# Tuning a minibinder against a Nudix hydrolase

The starting design is an 81-residue minibinder that rests its third helix against a Nudix hydrolase domain-containing protein from the Parcubacteria group. Every structure and binding outcome here is computed, and none is measured.

Target sequence: MERLKCNVGEYGVIVNPRGEFLILSLPLNKEFTKEAWMLPGGRLDEDDQPERGLQREVLEETGLKIKVISPVHTARWGTENPPKYAVFFLCKSIGEQKVILSHEHTEYKWVKFNDIEKIPWHNQNSKIAAKKSKILLAKGF

Starting binder: SAKLAELKRLAGPNADATISPDGTISVKANVDKVRKDDPGATSFSVFKDLVHAARKFNRRNGLKYRISVIVYDDDEAPAVQ

The predicted pose of the binder on its target:
Amino acid sequence: MERLKCNVGEYGVIVNPRGEFLILSLPLNKEFTKEAWMLPGGRLDEDDQPERGLQREVLEETGLKIKVISPVHTARWGTENPPKYAVFFLCKSIGEQKVILSHEHTEYKWVKFNDIEKIPWHNQNSKIAAKKSKILLAKGF
Amino acid sequence: SAKLAELKRLAGPNADATISPDGTISVKANVDKVRKDDPGATSFSVFKDLVHAARKFNRRNGLKYRISVIVYDDDEAPAVQ
Repeated sequence: MERLKCNVGEYGVIVNPRGEFLILSLPLNKEFTKEAWMLPGGRLDEDDQPERGLQREVLEETGLKIKVISPVHTARWGTENPPKYAVFFLCKSIGEQKVILSHEHTEYKWVKFNDIEKIPWHNQNSKIAAKKSKILLAKGF
Repeated sequence: SAKLAELKRLAGPNADATISPDGTISVKANVDKVRKDDPGATSFSVFKDLVHAARKFNRRNGLKYRISVIVYDDDEAPAVQ
């Protein structure tokens, strides 16, 4: 019996004490010429629990420490070999809120949840995760 | 070396990986070659994957090598001898 082999990505809707969430720019080049934004995150390692792996990835990309609150959305994306799946988490930033980007991204913004529809999203699943996170926060998460 | 072979396994068959004596991981990949195996690959997705692989290599070996990742395409490729 052959099991499905897949890659898993994990991404965070990271909320600061002002109730804003963090987005990172897609770096522009000849392949990507239009402004687009994404959530912090990356590929899950086989050695990690998902929450610990996300905490490490966010620290590496942004310098932020986070508390992972709850999964909020899952998706399959790409067309791929192997197929790619993503898990999105509601997170809260803790401690110092200064963002120090790795070389993987050129710009960041803290944005209000009311502005979700105004953001040119690189991936629509990030938009969905932000919307679902807004709902959870309204319920007291 | 065994460490270089591990880095090459983590970076995958479509990447060229080296480790310099001064402690730099250098990984280069042609995104057009990657797309033959993964048609959905983009320059950004390949870049992120290779940075991840290099960071994983450092973590597993207790190293803090600098990471240099270059993703290029067939239009940017140097002439092959």

On that helix, Phe44 nestles among the target's Leu26, Pro27, Phe32, Met38 and His105. The binder's Lys48 pairs with target Glu57, Glu61 and Glu104, while its Arg55, Lys56, Arg59 and Arg60 meet further acidic residues. Acidic binder loops reach target Lys30 and Lys84.

Each mutant is built from the current lead, the best design so far, and compared with it. All mutations are in the binder.

## 1. Positions 42, 47 and 48

What comes of tyrosine in place of Thr42, asparagine in place of Phe47 and tyrosine in place of Lys48?

Prediction: a large loss. Tyr48 lies against target Gly42, without lysine's salt bridges or its hydrogen bond to the target's Gly41 backbone. Asn47 only grazes target Glu104, where phenylalanine rested. Removing charge from an acidic site probably outweighs loop residue Tyr42's added contact with target Glu31.

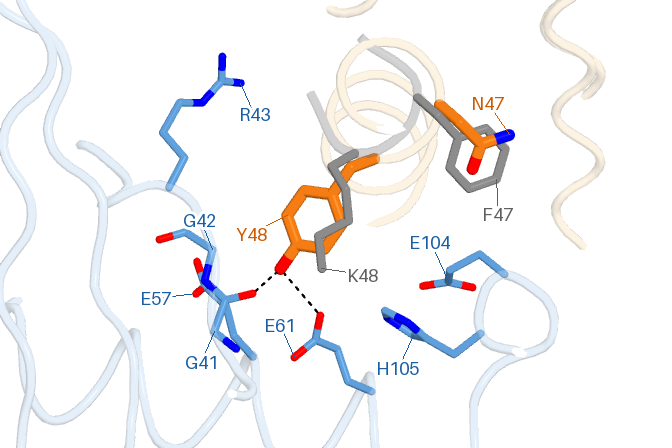
Tyr48 and Asn47 near target Gly42, Glu61 and Glu104, with old side chains gray, new ones orange and target residues blue. The close-ups each come from a single predicted structure, whose polar contacts are dashed; some don't hold up in repeat predictions, and the text doesn't count them.

## 2. Positions 44, 52 and 55

How does helix 3 fare with methionine in place of Phe44, glutamine in place of His52 and histidine in place of Arg55?

Prediction: the loss is large. The binder shifts, and Met44 trades target Pro27 and His105 for His122. Gln52 hydrogen-bonds to target Glu57 instead of Asp45, while His55 lacks arginine's salt bridges to target Glu60 and Glu104. Any of these could contribute.

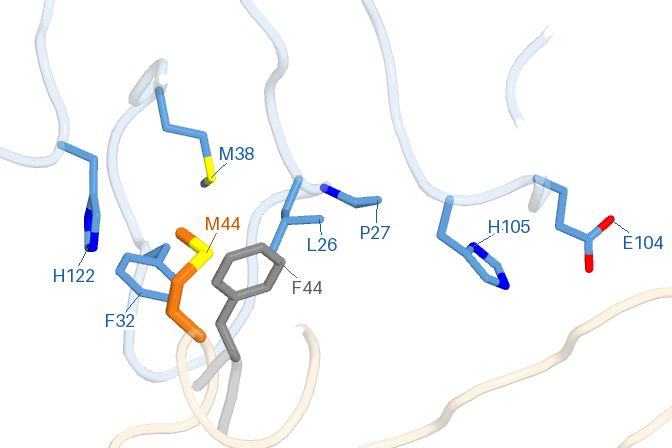
Met44 with target Leu26, Phe32, Met38 and His122.

## 3. Positions 48, 49 and 52

What about arginine in place of Lys48, asparagine in place of Asp49 and lysine in place of His52?

Prediction: a large loss, with no reliable binding position. The original helix residues engage the target's glutamates, Arg43 and Asp45, respectively. Their replacements' contacts cannot be read, leaving the cause open.

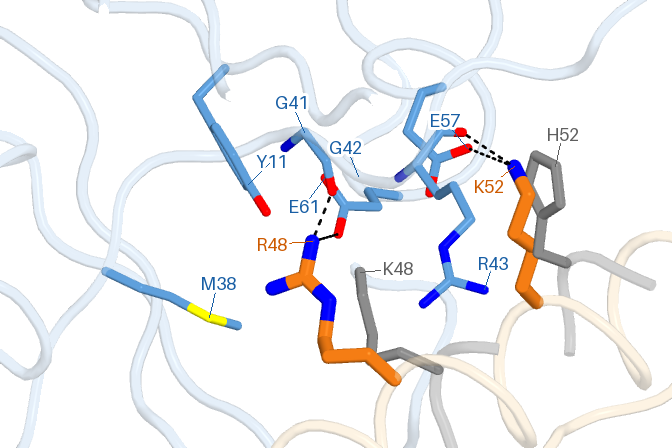
Arg48 and Lys52 with target Arg43, Glu57 and Glu61.

## 4. Positions 47, 48 and 76

What follows from serine in place of Phe47, arginine in place of Lys48 and leucine in place of Glu76?

Prediction: another large loss, and the placement is uncertain. Serine removes the ring that met target His103 and Glu104, and leucine cannot reproduce the loop's salt bridge to target Lys30. Arg48 recurs, but is not tested alone.

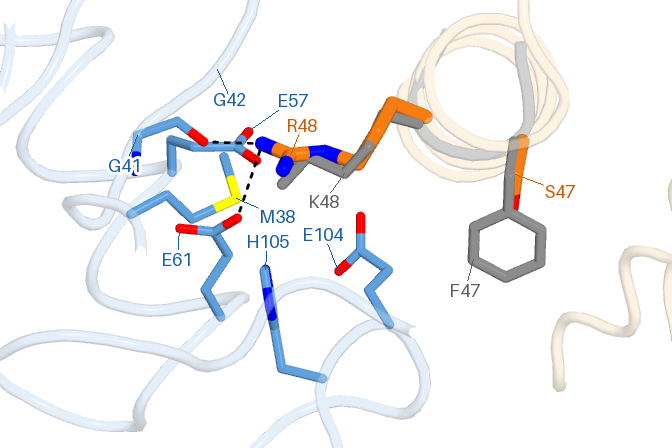
Arg48 and Ser47 with target Glu61, Glu104 and His105.

## 5. Positions 1, 43 and 47

Suppose the binder has glycine in place of Ser1, tyrosine in place of Ser43 and leucine in place of Phe47: what changes?

Prediction: a loss. On helix 3, Tyr43 leans on target Asn29 and Glu31 but drops serine's side-chain hydrogen bonds to them. Leu47 hardly reaches target Glu104. These seem likelier causes than position 1, which has no stable contact either way.

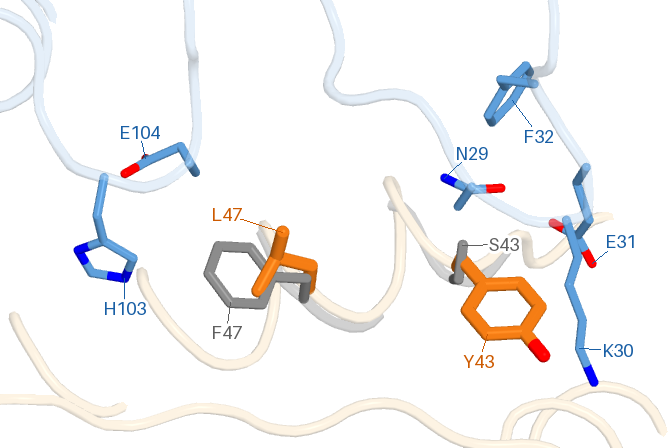
Tyr43 and Leu47 near target Asn29, Glu31 and Glu104.

## 6. Positions 40, 43 and 76

How do glutamine in place of Gly40, tryptophan in place of Ser43 and asparagine in place of Glu76 perform?

Prediction: they bring a large loss. Trp43 spreads across target Pro27, Asn29, Glu31 and Phe32, and loop residue Gln40 meets target Gly78. However, Asn76 releases target Lys30, and the binder's Lys48 loses target Glu57. Added bulk apparently fails to compensate for lost charge pairs.

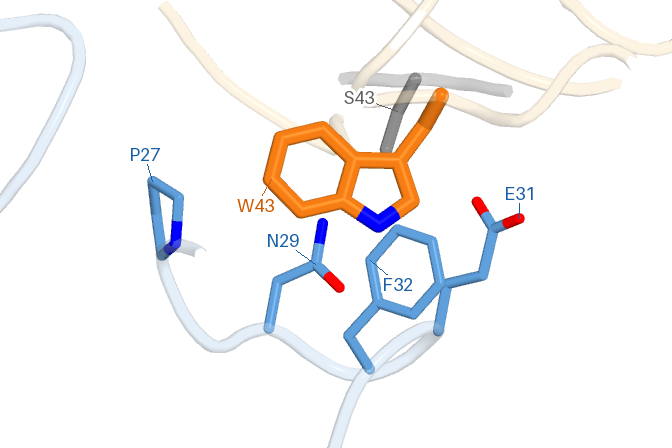
Trp43 with target Pro27, Asn29, Glu31 and Phe32.

## 7. Positions 75, 76 and 79

What happens in the binder's tail with glutamate in place of Asp75, aspartate in place of Glu76 and leucine in place of Ala79?

Prediction: a gain, making this mutant the current lead. The longer Glu75 takes over the salt bridge to target Lys30 from position 76. Unlike alanine, Leu79 rests against that lysine and makes a backbone hydrogen bond to target Asn29. Engaging both lysine's charge and its greasy stem may explain the benefit.

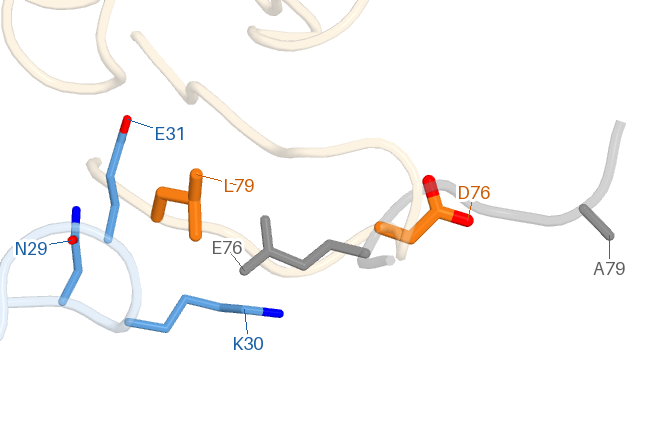
Leu79 and Asp76 near target Asn29 and Lys30, with the old binder overlaid on the new pose.

## 8. Positions 38, 43 and 79

Where do histidine in place of Asp38, tyrosine in place of Ser43 and threonine in place of Leu79 take the new lead?

Prediction: to a large loss. In its loop, His38 gives up aspartate's bonds to target Thr79 and Lys84. Tyr43 again sacrifices serine's hydrogen bonds, and the binder's Thr79 lets go of target Asn29 and Lys30, although its Asp76 now pairs with that lysine.

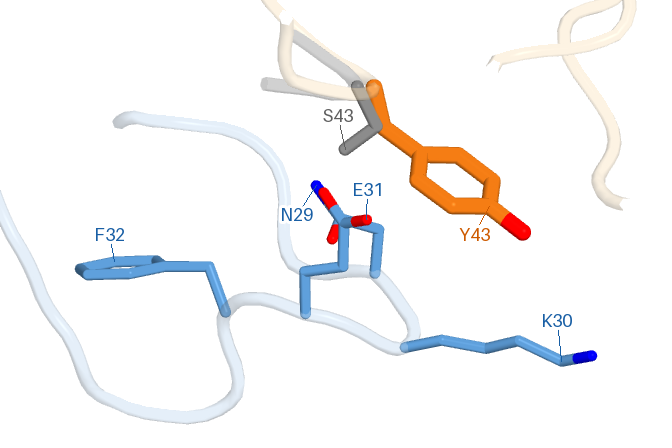
Tyr43 beside target Asn29, Lys30 and Glu31.

## 9. Positions 40, 47 and 49

What results from serine in place of Gly40, lysine in place of Phe47 and glutamate in place of Asp49?

Prediction: this mutant shows a loss. Ser40 adds a hydrogen bond to target Lys84, Lys47 still touches target Glu104, and Glu49 keeps the bridge to target Arg43. The trouble may be indirect, since the binder's Lys48 loses its salt bridge and Val51 its packing with Glu104.

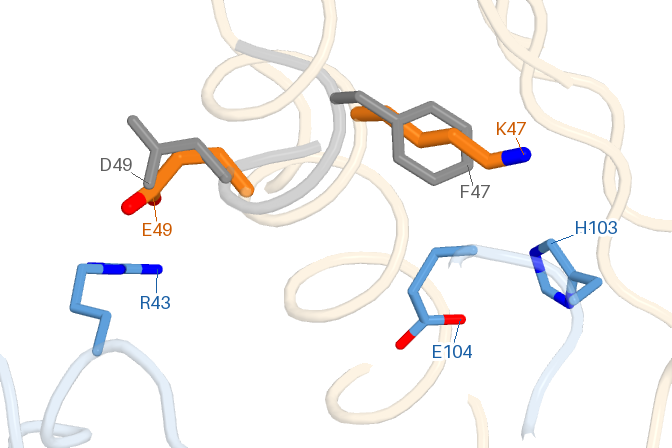
Lys47 and Glu49 with target Arg43, His103 and Glu104.

## 10. Positions 35, 59 and 79

What is the effect of methionine in place of Arg35, methionine in place of Arg59 and lysine in place of Leu79?

Prediction: a large loss, without a dependable model of the complex. Methionine cannot replace the salt bridges from helices 2 and 3 to target Glu31 and Asp45. Lys79 might also repel target Lys30, though this is conjecture.

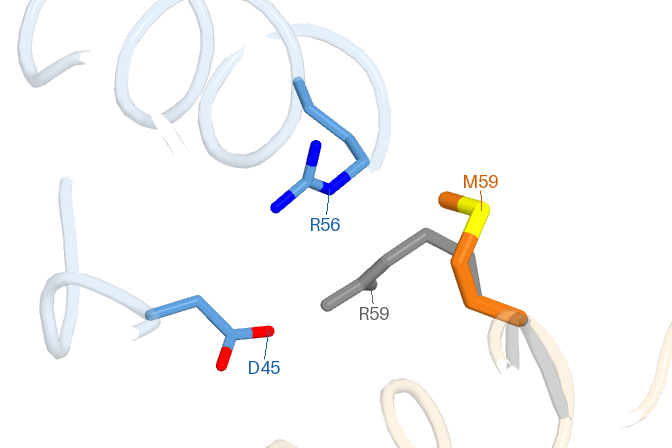
Met59 near target Asp45 and Arg56, with the mutant overlaid on the earlier design's pose.

## 11. Positions 40, 44 and 60

How does the lead respond to glutamine in place of Gly40, lysine in place of Phe44 and glutamine in place of Arg60?

Prediction: with a large loss. Gln40 hydrogen-bonds to the target backbone at Gly78 and Thr79, but Lys44 puts a charge in the mostly nonpolar pocket, probably at a cost. Gln60 forfeits the helix's salt bridges to target Glu46 and Asp47.

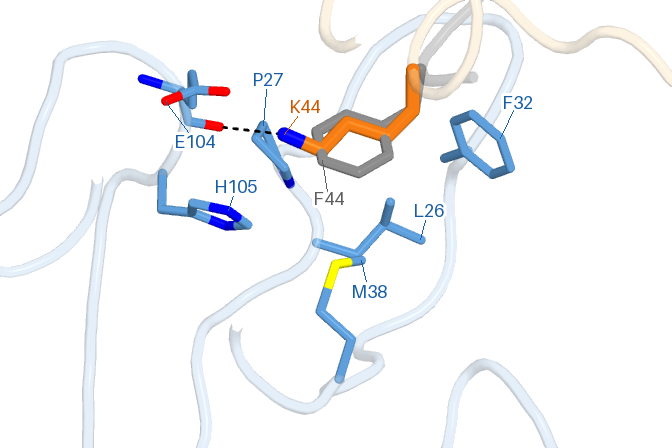
Lys44 among target Leu26, Pro27, Phe32 and Met38.

## 12. Positions 38, 47 and 80

What do serine in place of Asp38, tyrosine in place of Phe47 and isoleucine in place of Val80 bring?

Prediction: a gain, and all are carried into the current lead. Ser38 exchanges target Thr79 and Lys84 for a hydrogen bond to target Asn81's backbone. Tyr47 keeps a ring on target Glu104. In the tail, Ile80 reaches target Pro27, whereas valine only brushed Asn29. The binder's Ser45 also bonds to target Glu80. The credit cannot be divided.

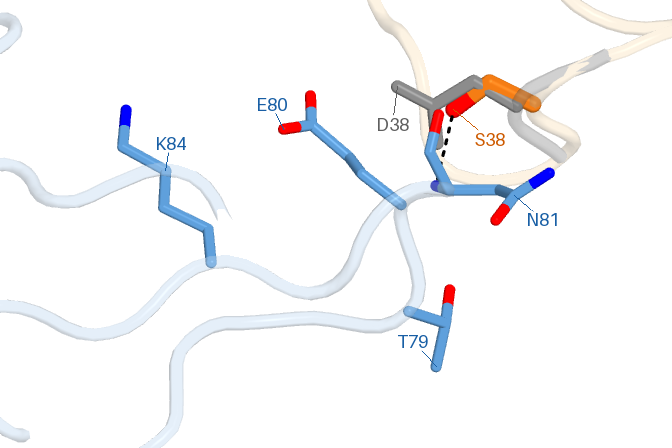
Ser38 near target Thr79, Glu80, Asn81 and Lys84.

## 13. Positions 38, 51 and 73

What if the binder carries glutamate in place of Ser38, alanine in place of Val51 and asparagine in place of Asp73?

Prediction: a large loss follows. Glu38 leaves target Asn81, and neutral Asn73 drops the bridge to target Lys30. Ala51 still touches target Glu104, so the loop mutations look more suspect. The binder's Asp49 also loses target Arg43.

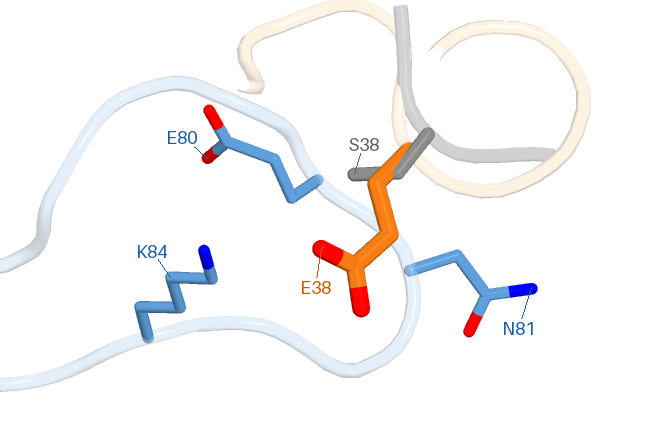
Glu38 with target Glu80, Asn81 and Lys84.

## 14. Positions 40, 47 and 48

How about tyrosine in place of Gly40, valine in place of Tyr47 and glutamine in place of Lys48?

Prediction: the mutant suffers a large loss. Tyr40 settles against target Thr79 and Glu80, but the neighboring hold on target Asn81 disappears. Val47 scarcely meets target Glu104, and uncharged Gln48 cannot maintain lysine's salt bridges.

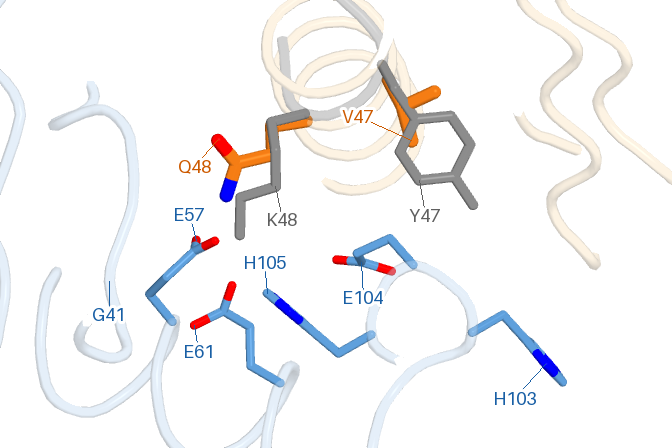
Gln48 and Val47 near target Gly41, Glu61 and Glu104.

## 15. Positions 48, 73 and 79

What comes of glutamate in place of Lys48, glutamate in place of Asp73 and phenylalanine in place of Leu79?

Prediction: a large loss. The binder shifts, with Glu48 meeting target Tyr11 and Lys84, plausibly repelled by lysine's former partners. Glu73 leaves target Lys30 and sits near the like-charged Glu31, while Phe79 keeps none of leucine's contacts.

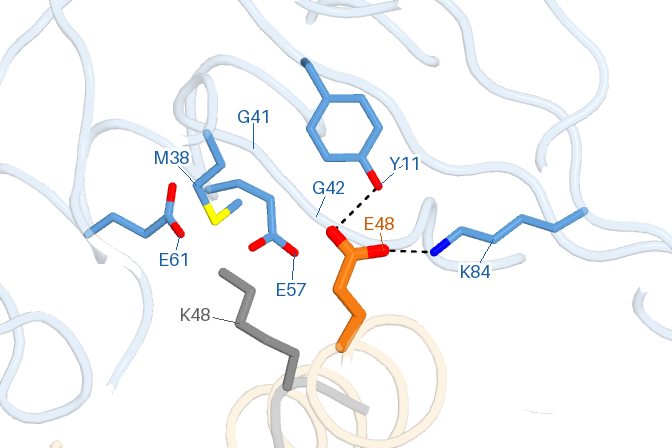
Glu48 with target Tyr11, Glu61 and Lys84.

## 16. Positions 48, 59 and 60

How does helix 3 take tyrosine in place of Lys48, glutamine in place of Arg59 and lysine in place of Arg60?

Prediction: again the loss is large. Tyr48 hydrogen-bonds to target Gly41 and Glu61 but supplies no charge. Gln59 loses target Asp45, and Lys60 retains target Asp47 without Glu46. Weaker charge pairing is a likely explanation.

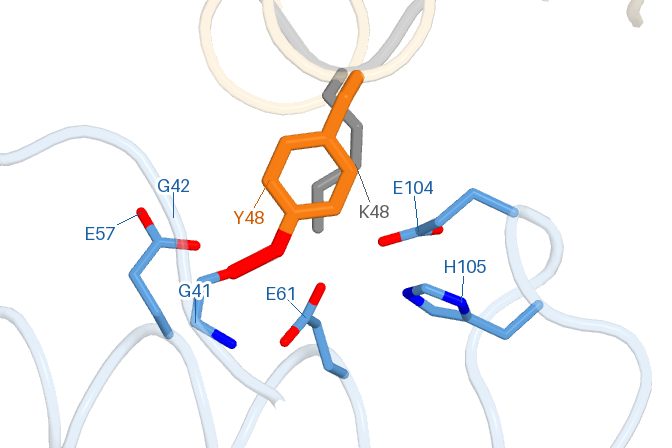
Tyr48 among target Gly41, Gly42, Glu61 and Glu104.

## 17. Positions 40, 48 and 59

What happens with asparagine in place of Gly40, arginine in place of Lys48 and glycine in place of Arg59?

Prediction: a large loss. Arg48 reproduces lysine's contacts, so these do not explain it. Gly59 abandons target Asp45 and may loosen the helix. Asn40 only skims the target, and the nearby bonds to target Asn81 vanish.

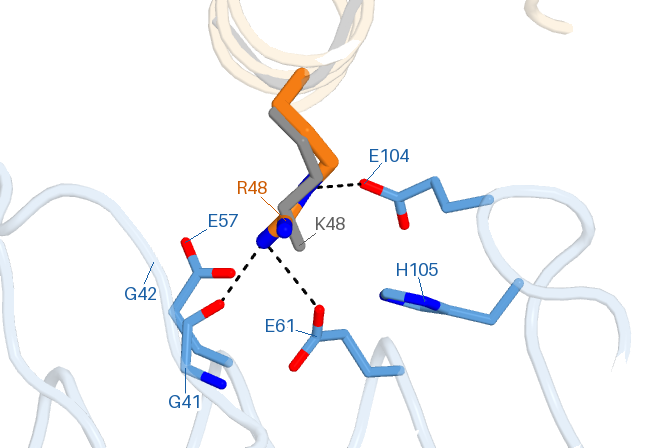
Arg48 with target Gly41, Glu61 and Glu104.

## 18. Positions 44, 59 and 60

Where do tyrosine in place of Phe44, leucine in place of Arg59 and tyrosine in place of Arg60 leave the design?

Prediction: with a large loss. Tyr44 preserves the pocket contacts and adds a hydrogen bond to target His105. Leu59 has no lasting partner, and Tyr60 offers target Asp47 only a hydrogen bond. The missing arginine charges are the more evident cost.

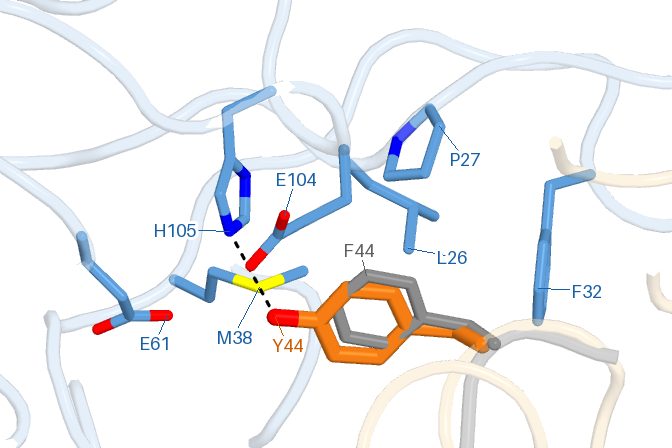
Tyr44 among target Leu26, Phe32, Met38 and His105.

## 19. Positions 44, 49 and 59

What follows from leucine in place of Phe44, glutamate in place of Asp49 and tyrosine in place of Arg59?

Prediction: a large loss results. The smaller Leu44 misses target Leu26 and His105, suggesting an underfilled pocket. Glu49 still pairs with target Arg43, but Tyr59 loses target Asp45, and the hold on target Asn81 slips.

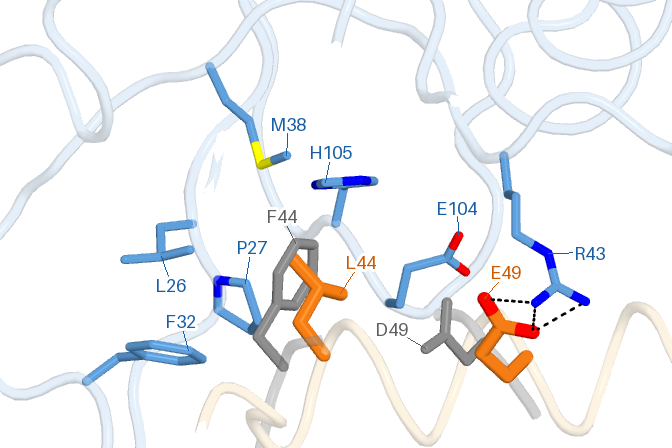
Leu44 and Glu49 with target Pro27, Phe32, Met38 and Arg43.

## What the target wants

The best design is mutant 12, which adds Ser38, Tyr47 and Ile80 to mutant 7's Glu75, Asp76 and Leu79. It shows a large predicted gain over the start, with a confidently modelled interface.

Final binder: SAKLAELKRLAGPNADATISPDGTISVKANVDKVRKDSPGATSFSVYKDLVHAARKFNRRNGLKYRISVIVYDDEDAPLIQ

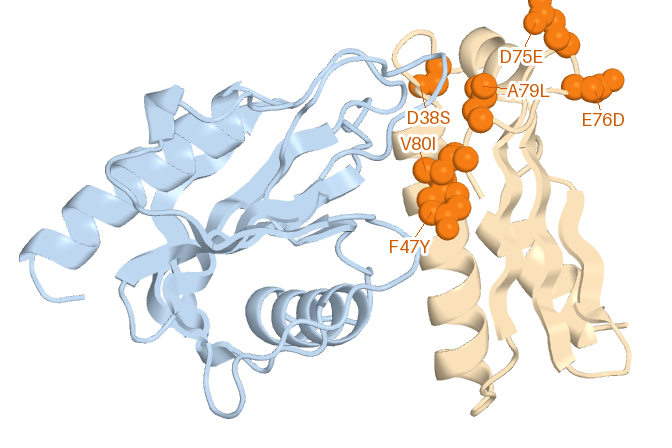
The final complex, with the target pale blue, the binder pale orange and side chains that differ from the start as orange spheres.

Because mutations always come in groups, individual preferences are inferences. The predictions favor a positively charged helix 3: Lys48 for target Glu61 and Glu104, Arg55 for Glu60 and Glu104, Arg59 for Asp45, and Arg60 for Glu46 and Asp47. They also favor phenylalanine at binder position 44 for the nonpolar pocket, an aromatic ring at 47, and Asp49 and His52 facing target Arg43.

Around that core, the models prefer small binder residues at 38, 40 and 43, acids at 73 and 75 for target Lys30, and branched nonpolar side chains at 79 and 80. They argue against replacing Lys48, even with arginine, removing the helix's arginines, or trading Ser43's hydrogen bonds for bulk.